# Antibody substitutions against a CSD domain-containing protein

Target, a CSD domain-containing protein: MSEGTVKWFNKKKNFGFIESEGQEDIFFHGSKIVDHGFFGLQANDRVTFEVRDTPQGRQAVNVKVTGN

Starting antibody Fv, numbered sequentially along its heavy (H:) and light (L:) chains: VH: QVQLVQSGAEVKKPGASVKVSCKASGYTFTNYDMHWVRQAPGQGLEWMGYIRISKGRAKYNEKFRGKATMTSDTSASTAYMELSSLRSDDTAVYYCARSPDNSRAMDYWGQGTTVTVSS VL: DIVMTQSPSTLSASVGDRVTITCKASQDVVELLAWYQQKPGKAPKLLISDGDERASGVPSRFSGSGSGTEFTLTISSLQPDDFATYFCQQEMSYPFTFGQGTKLEIK

Here is the predicted structure of the unmutated complex.
């Protein structure tokens, strides 16, 4: 279980990046958002996630907003 | 308007160090990442790393770990890159370039700083 | 590291021509690809980000397309100002990597 902040999320293309302390920015696809909060996923939302190694590189999965 | 102005050309001997500056204006300096990219004579572009200005934390291409040190001075809106233990194959043009908060592409570039290392 | 391979390495064309430059990634980069233009003695200039998003001030004759491992930059009608070297860059994984460049020359 990792924690971070949404750096940005592109709603049109349905992907974004999470900023996390001590780690490089991590890619996520919108299909991996489990809980986007009441207002949808936004920049600077605090999130929890898991890191998965994929053929496309490291990705965040099970992305959940922890507070709005 | 966004502008990145780099320090002037440098001529160095092998074993020396050089510190290149990149002064930013026209935007909120702390909201962007600053990248460093080199281009050896007649060659393509090579990404060296970046510094996340808001955190003061650098991430390096492993090829340049220990060679390059990336820092910033937020009060001066200036990013720096120091190259140590220079060799002749460090001869190149070195660019600073920022990435916007909604992309990883480098949307504005400095004019480049030529570093020449010769014995 | 993700290797970016451009083709062709050199392209000769005339004003008014439609040209296409191809960039192939060694791994899937989704849509995370940028295109740059560089003229001799000058810094690169961003043309396209995220595969197809034109940067501010870039003429509409420049367009990007593709996803996954294959991307194209198209210039629909060459202007004299377009003769330059073009680079692609993957935006997916560190270290970011560039293609070797495509030099577009006047015929």
């Amino acid at each position: 279980m990792s924690e971070g902040t949404v750096k940005w999320f592109n709603k049109k293309k349905n992907f974004g990046f999470i900023e996390s302390e001590g780690q490089e920015d991590i890619f996520f696809h919108g299909s991996k958002i489990v809980d986007h909060g009441f207002f949808g996923l936004q920049a600077n939302d605090r999130v929890t996630f898991e890191v998965r190694d994929t053929p496309q590189g490291r990705q965040a999965v099970n992305v959940k907003v922890t507070g709005n | 308007q966004v502008q990145l102005v780099q320090s002037g050309a440098e001529v160095k001997k092998p074993g020396a160090s050089v510190k290149v500056s990149c002064k930013a204006s026209g935007y909120t300096f702390t909201n962007y990442d600053m990248h460093w990219v080199r281009q050896a004579p007649g060659q393509g572009l090579e990404w060296m790393g970046y510094i996340r200005i808001s955190k003061g934390r650098a991430k390096y291409n492993e090829k340049f770990r220990g060679k390059a040190t990336m820092t910033s001075d937020t009060s001066a809106s200036t990013a720096y890159m120091e190259l140590s233990s220079l060799r002749s194959d460090d001869t190149a043009v070195y660019y600073c370039a920022r990435s916007p908060d909604n992309s990883r592409a480098m949307d504005y570039w400095g004019q480049g700083t030529t570093v020449t290392v010769s014995s | 590291d993700i290797v970016m391979t451009q083709s062709p390495s050199t392209l000769s064309a005339s004003v008014g021509d439609r040209v296409t430059i191809t960039c192939k990634a060694s791994q899937d980069v989704v849509e995370l690809l940028a295109w740059y233009q560089q003229k001799p003695g000058k810094a690169p200039k961003l043309l396209i980000s995220d595969g197809d998003e034109r940067a501010s001030g870039v003429p509409s004759r420049f367009s990007g397309s593709g996803s996954g491992t294959e991307f194209t930059l198209t210039i629909s009608s060459l202007q004299p100002d377009d003769f330059a070297t073009y680079f692609c860059q993957q935006e997916m994984s560190y270290p970011f990597t560039f293609g070797q460049g495509t030099k577009l020359e006047i015929k």

All structures and outcomes here are computed predictions, not laboratory measurements.

## Variant 1

Problem: What do H:D33W, H:N102W and H:R104N do to the starting design?

Solution: The variant is predicted to bind more weakly. Originally, H:Asp33 forms a salt bridge with target Lys7, H:Asn102 grazes target Trp8, and H:Arg104 rests against target Phe17. Losing the charge pair and packing may hurt, but the new pose is uncertain.

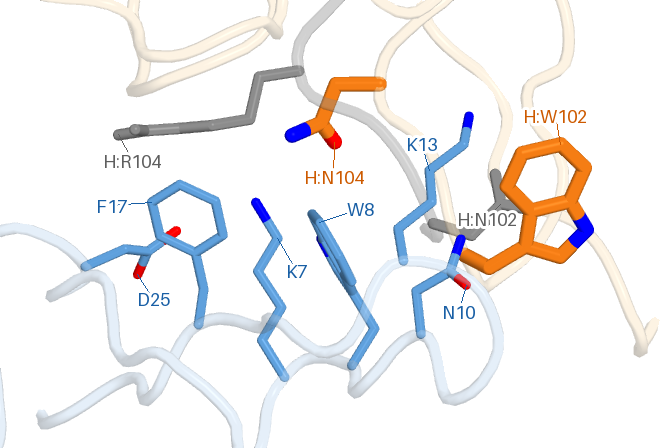
H:R104N and H:N102W near target Trp8, Asn10 and Phe17, with old side chains gray, new ones orange and target residues blue. Only one of the repeated predictions is pictured each time, with dashes for its possible hydrogen bonds; a bond that most other predictions lack is treated as absent in the text.

## Variant 2

Problem: How do H:Y50H, H:N102F and L:Y94K compare with the running best, still the start?

Solution: Predicted binding is weaker, with no reliable pose. L:Tyr94 originally lies against target Glu24, while H:Tyr50 and H:Asn102 skim target Asp25 and Trp8, respectively. Lysine could complement the glutamate's charge, but sacrifices a broad ring.

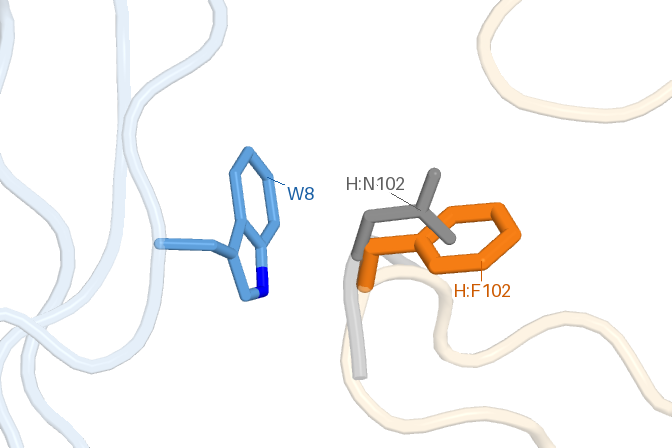
H:N102F beside target Trp8.

## Variant 3

Problem: What follows from L:D28T and L:E31R in CDR-L1?

Solution: The pair is expected to bind more weakly. L:Asp28 originally hydrogen-bonds to target Gln56, and L:Glu31 brushes target Lys13 and Phe15. Threonine might lose that bond and arginine might repel the lysine, though neither is placed reliably.

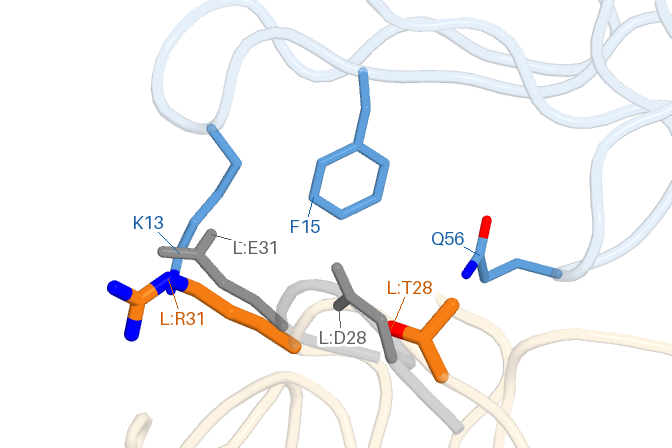
L:D28T and L:E31R with target Lys13, Phe15 and Gln56.

## Variant 4

Problem: How do the CDR3 substitutions H:R104F, L:E91D and L:M92I fare?

Solution: Modelled binding weakens. In the running best, H:Arg104 and, marginally, L:Glu91 meet target Phe17, while L:Met92 lies against target Phe27 and Gln56. Branched isoleucine may fit less readily than flexible methionine, but the new contacts are unknown.

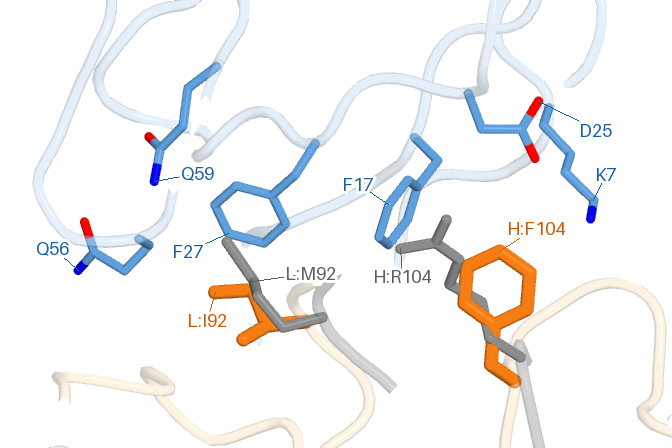
L:M92I and H:R104F with target Phe17, Phe27 and Gln56.

## Variant 5

Problem: What happens with H:R52K and H:R104K?

Solution: Weaker binding is predicted, without a dependable pose. H:Arg52 in CDR-H2 forms salt bridges with target Glu19 and Asp25, beside the like-charged target Lys7, and H:Arg104 contacts target Phe17. Lysine keeps the charge, so arginine's reach or flat tip may matter.

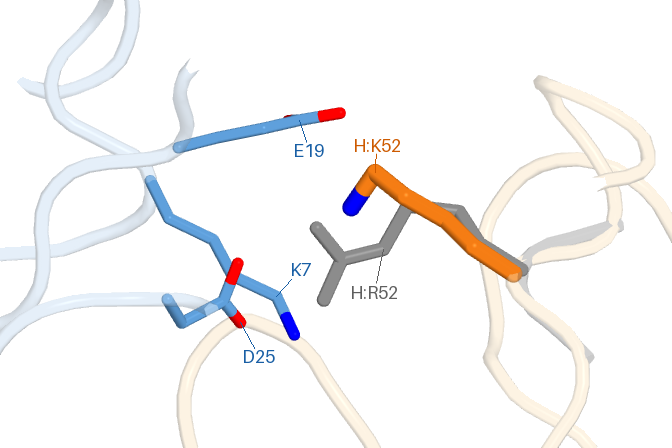
H:R52K laid onto the earlier pose, with target Lys7, Glu19 and Asp25.

## Variant 6

Problem: What is the effect of H:N102D with L:E53D?

Solution: This variant is predicted to bind more weakly. It shortens L:Glu53, which leans on target Lys13, and adds charge near target Trp8. Either could be costly, and no clear pose distinguishes them.

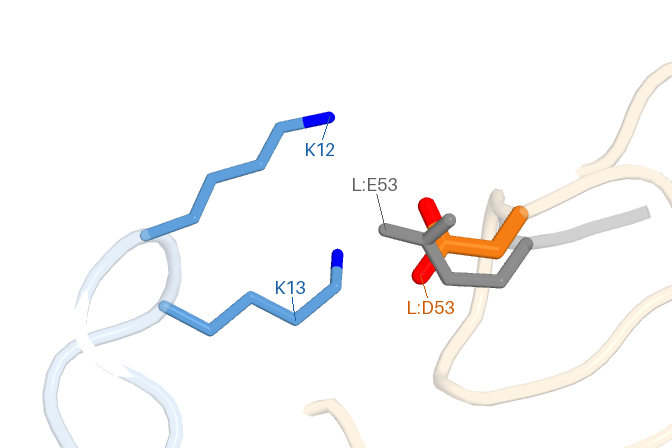
L:E53D beside target Lys12 and Lys13.

## Variant 7

Problem: What if H:R57K accompanies H:N102D and L:E53D?

Solution: Predicted binding is weaker than the running best's, and the pose is unresolved. H:Arg57 makes only glancing contact with target Gly22, and lysine there does not offset the two aspartates.

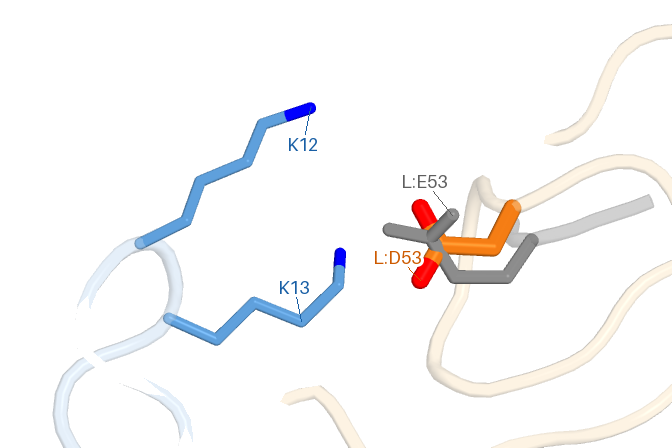
L:E53D with target Lys12 and Lys13.

## Variant 8

Problem: How does H:R57K fare alongside L:L32P?

Solution: The model expects weaker binding. L:Leu32 nestles against target Phe15, Phe17 and Phe27, an aromatic patch suited to its nonpolar side chain. Proline could shrink that contact or distort CDR-L1, although no trustworthy pose shows this.

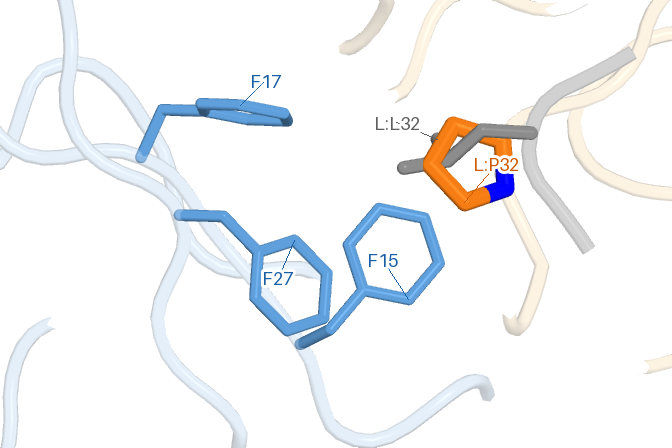
L:L32P with target Phe15, Phe17 and Phe27.

## Variant 9

Problem: What comes of H:D33W, H:R52H and L:D52Y?

Solution: Together they weaken predicted binding. Rings replace three salt-bridging residues: H:Asp33 pairs with target Lys7, H:Arg52 with target Glu19 and Asp25, and L:Asp52 with target Lys13. Crowding or lost pairing around target Lys7 is plausible, but the geometry is uncertain.

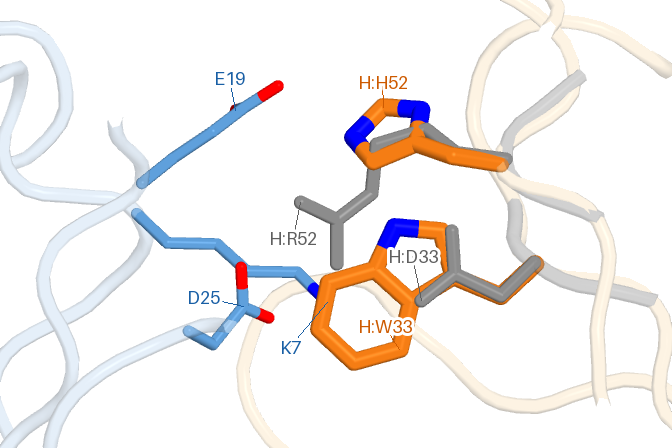
H:R52H and H:D33W laid onto the earlier pose, near target Lys7, Glu19 and Asp25.

## Variant 10

Problem: Where do H:S103F and L:V30T rank?

Solution: They are computed to bind more weakly, with no settled pose. H:Ser103 originally grazes target Trp8, and L:Val30 contacts target Phe27. Phenylalanine may crowd CDR-H3, while threonine brings a hydroxyl to a nonpolar contact.

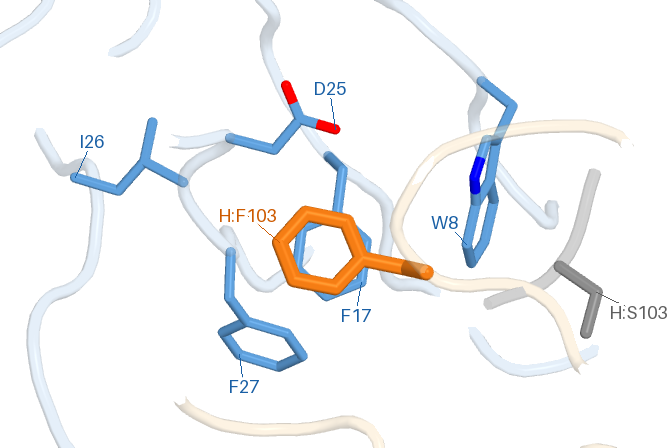
H:S103F laid onto the earlier pose, near target Trp8, Phe17 and Phe27.

## Variant 11

Problem: What does pairing H:R52K with H:N102Y do?

Solution: Binding is predicted to weaken. Lysine may reach target Glu19 and Asp25 less well than H:Arg52 while still repelling target Lys7. Tyrosine also adds bulk near target Trp8, and the uncertain pose leaves the cause open.

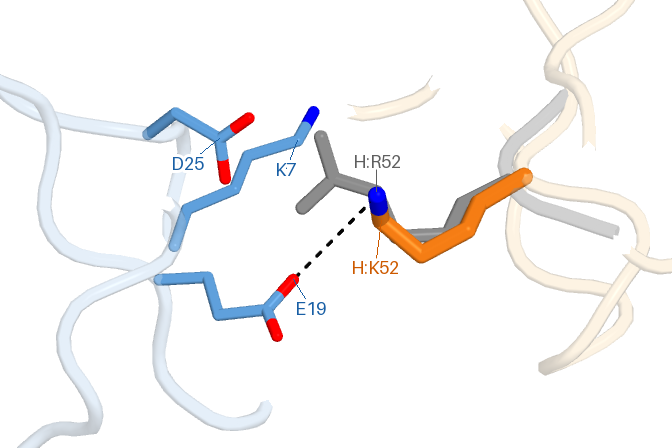
H:R52K with target Lys7, Glu19 and Asp25.

## Variant 12

Problem: How do H:Y50N, H:S103M and L:M92S perform?

Solution: The prediction is weaker binding, with no firm placement. Serine is probably too short to reproduce L:Met92's packing against target Phe27 and Gln56. The other substitutions alter marginal contacts with target Asp25 and Trp8, and may also contribute.

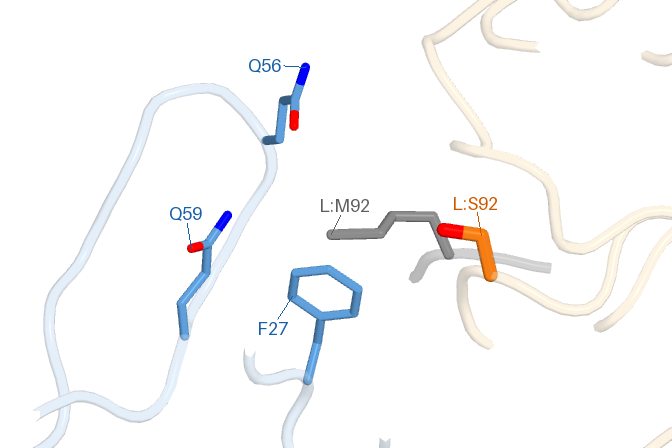
L:M92S with target Phe27, Gln56 and Gln59.

## Variant 13

Problem: What results from H:R57K with H:D101L?

Solution: This pair should bind more weakly, the model predicts. H:Arg57 only skims target Gly22, as H:Asp101 does target Lys7 and Trp8. Without a reliable new pose, these slight contacts do not explain the result.

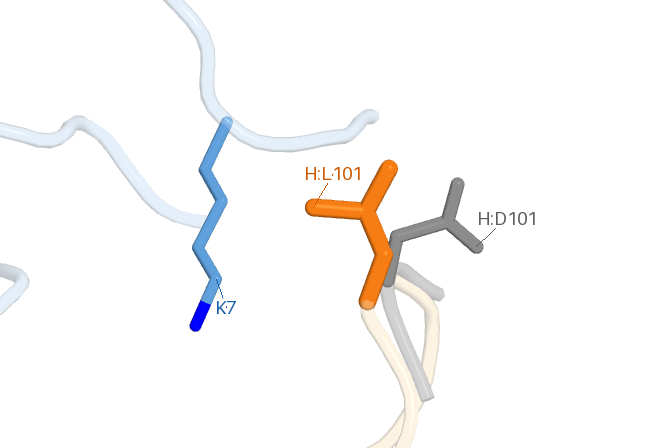
H:D101L beside target Lys7.

## Variant 14

Problem: What happens with H:N102H and L:V30I?

Solution: The variant is predicted to bind more tightly and becomes the running best. H:His102 still grazes target Trp8, L:Ile30 still meets target Phe27, and L:Glu31 gains a salt bridge with target Lys13. That bridge or isoleucine's larger surface may help, but neither substitution is isolated.

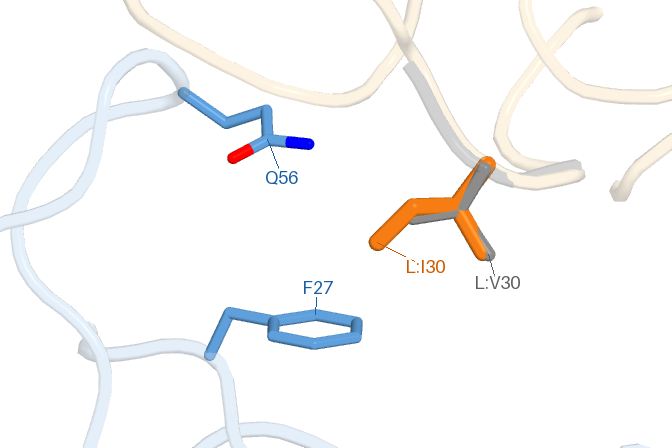
L:V30I with target Phe27 and Gln56.

## Variant 15

Problem: How do H:R52F and L:I30V affect this running best?

Solution: Predicted binding is about the same, so neither is kept. H:Phe52 lies against target Lys7 and Glu19, shedding arginine's repulsion and its salt bridges. H:Tyr50 gains hydrogen bonds to target Lys7 and Asp25, and H:Arg57 pairs with target Glu19. However, H:Lys55 loses its bridge to target Glu21, and L:Val30 leaves target Phe27, merely brushing target Gln56. Gains and losses may cancel.

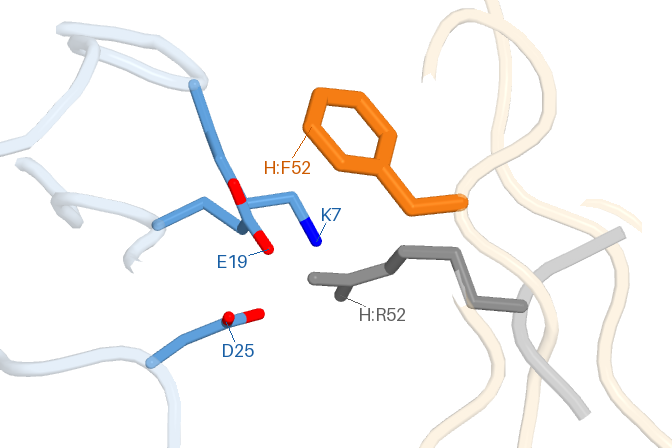
H:R52F with target Lys7, Glu19 and Asp25.

## Variant 16

Problem: What follows from H:R52S and H:S103G?

Solution: Weaker binding is expected, and the pose is unclear. Serine probably supplies neither H:Arg52's bridges to target Glu19 and Asp25 nor a ring's packing against target Lys7. Glycine may also loosen CDR-H3 near target Trp8.

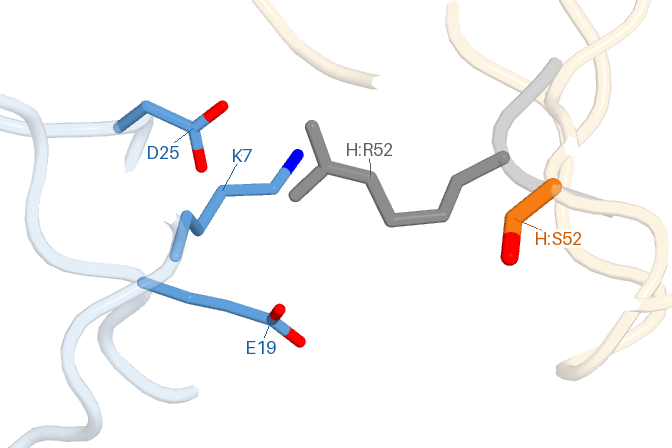
H:R52S with target Lys7, Glu19 and Asp25.

## Variant 17

Problem: How do H:H102N, L:I30V and L:E91L fare?

Solution: Tighter binding is predicted, and all three carry forward. H:Asn102 still skims target Trp8, and L:Val30 contacts target Phe27. Both restore starting residues, so L:E91L alone accounts for the advantage over the start. Like glutamate, leucine scarcely reaches target Phe17, so contacts do not explain the gain. Removing a charge beside the aromatic patch may make it easier to bury.

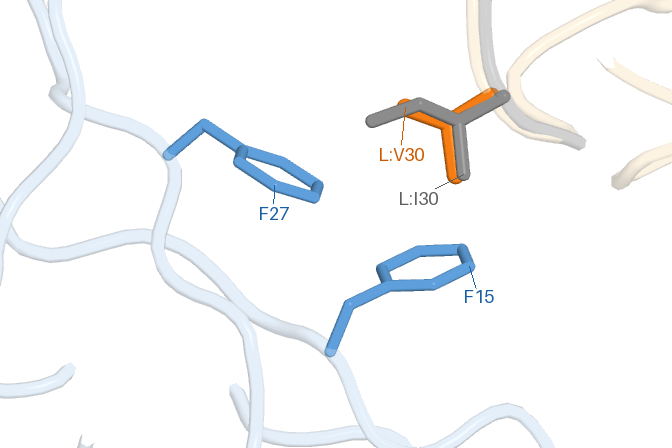
L:I30V with target Phe15 and Phe27.

## Variant 18

Problem: What is the effect of H:R52F with L:D52N?

Solution: The variant is predicted to bind far more tightly, and both substitutions are kept. H:Phe52 gives up arginine's bridges to target Glu19 and Asp25, but rests against target Lys7 and Glu19 without repulsion. L:Asn52 replaces a salt bridge to target Lys13 with a hydrogen bond. H:Tyr50 gains hydrogen bonds to target Lys7 and Asp25, and H:Arg57 bridges to target Glu19, while H:Lys59 loses its packing and bridge with target Glu24.

The same new bonds at H:Tyr50 and H:Arg57 bring no net benefit in variant 15. The difference could reflect L:D52N, the background containing L:Leu91, or a combination.

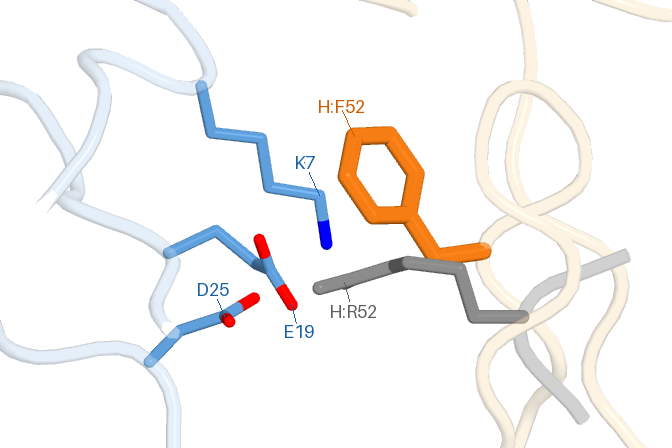
H:R52F beside target Lys7, Glu19 and Asp25.

## What the predictions favor

Variant 18 is the overall best, differing from the start by H:R52F, L:D52N and L:E91L. It is predicted to bind far more tightly than the start, with moderate confidence in its interface.

Final sequence: VH: QVQLVQSGAEVKKPGASVKVSCKASGYTFTNYDMHWVRQAPGQGLEWMGYIFISKGRAKYNEKFRGKATMTSDTSASTAYMELSSLRSDDTAVYYCARSPDNSRAMDYWGQGTTVTVSS VL: DIVMTQSPSTLSASVGDRVTITCKASQDVVELLAWYQQKPGKAPKLLISDGNERASGVPSRFSGSGSGTEFTLTISSLQPDDFATYFCQQLMSYPFTFGQGTKLEIK

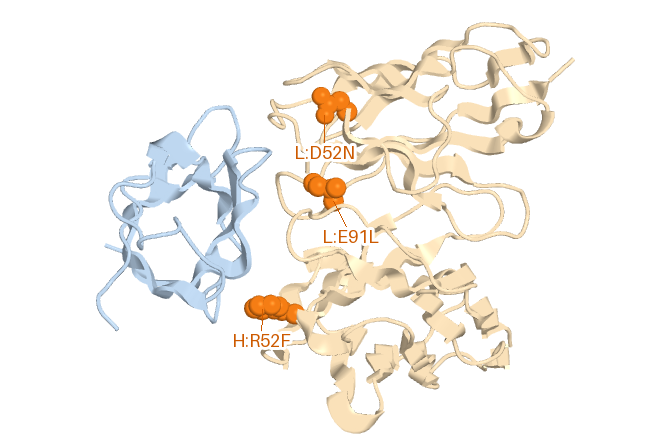
The whole final complex, with the target pale blue, the binder pale orange and side chains that differ from the start as orange spheres.

The predictions favor nonpolar cover for target Phe15, Phe17 and Phe27. L:Leu32 touches all three, supported by flexible L:Met92 and long H:Arg104, with leucine preferred to glutamate at L:91. Nearby, L:Asp28 hydrogen-bonds to target Gln56.

Around target Lys7, Glu19 and Asp25, the favored design combines a neutral ring at H:52 with polar neighbors. H:Asp33 pairs with the lysine, H:Tyr50 supplies hydrogen bonds, and H:Lys55, H:Arg57 and H:Lys59 meet the acids. Target Lys13 takes acidic partners at L:31 and L:53 and a hydrogen bond from L:Asn52.

The predictions disfavor combinations that put proline at L:32, tryptophan at H:33 or arginine at L:31, shorten L:Glu53, or replace L:Met92 or H:Arg104. The same holds for lysine, histidine or serine at H:52 and large aromatics at H:102. Each appears only alongside other substitutions, so its individual cost remains uncertain.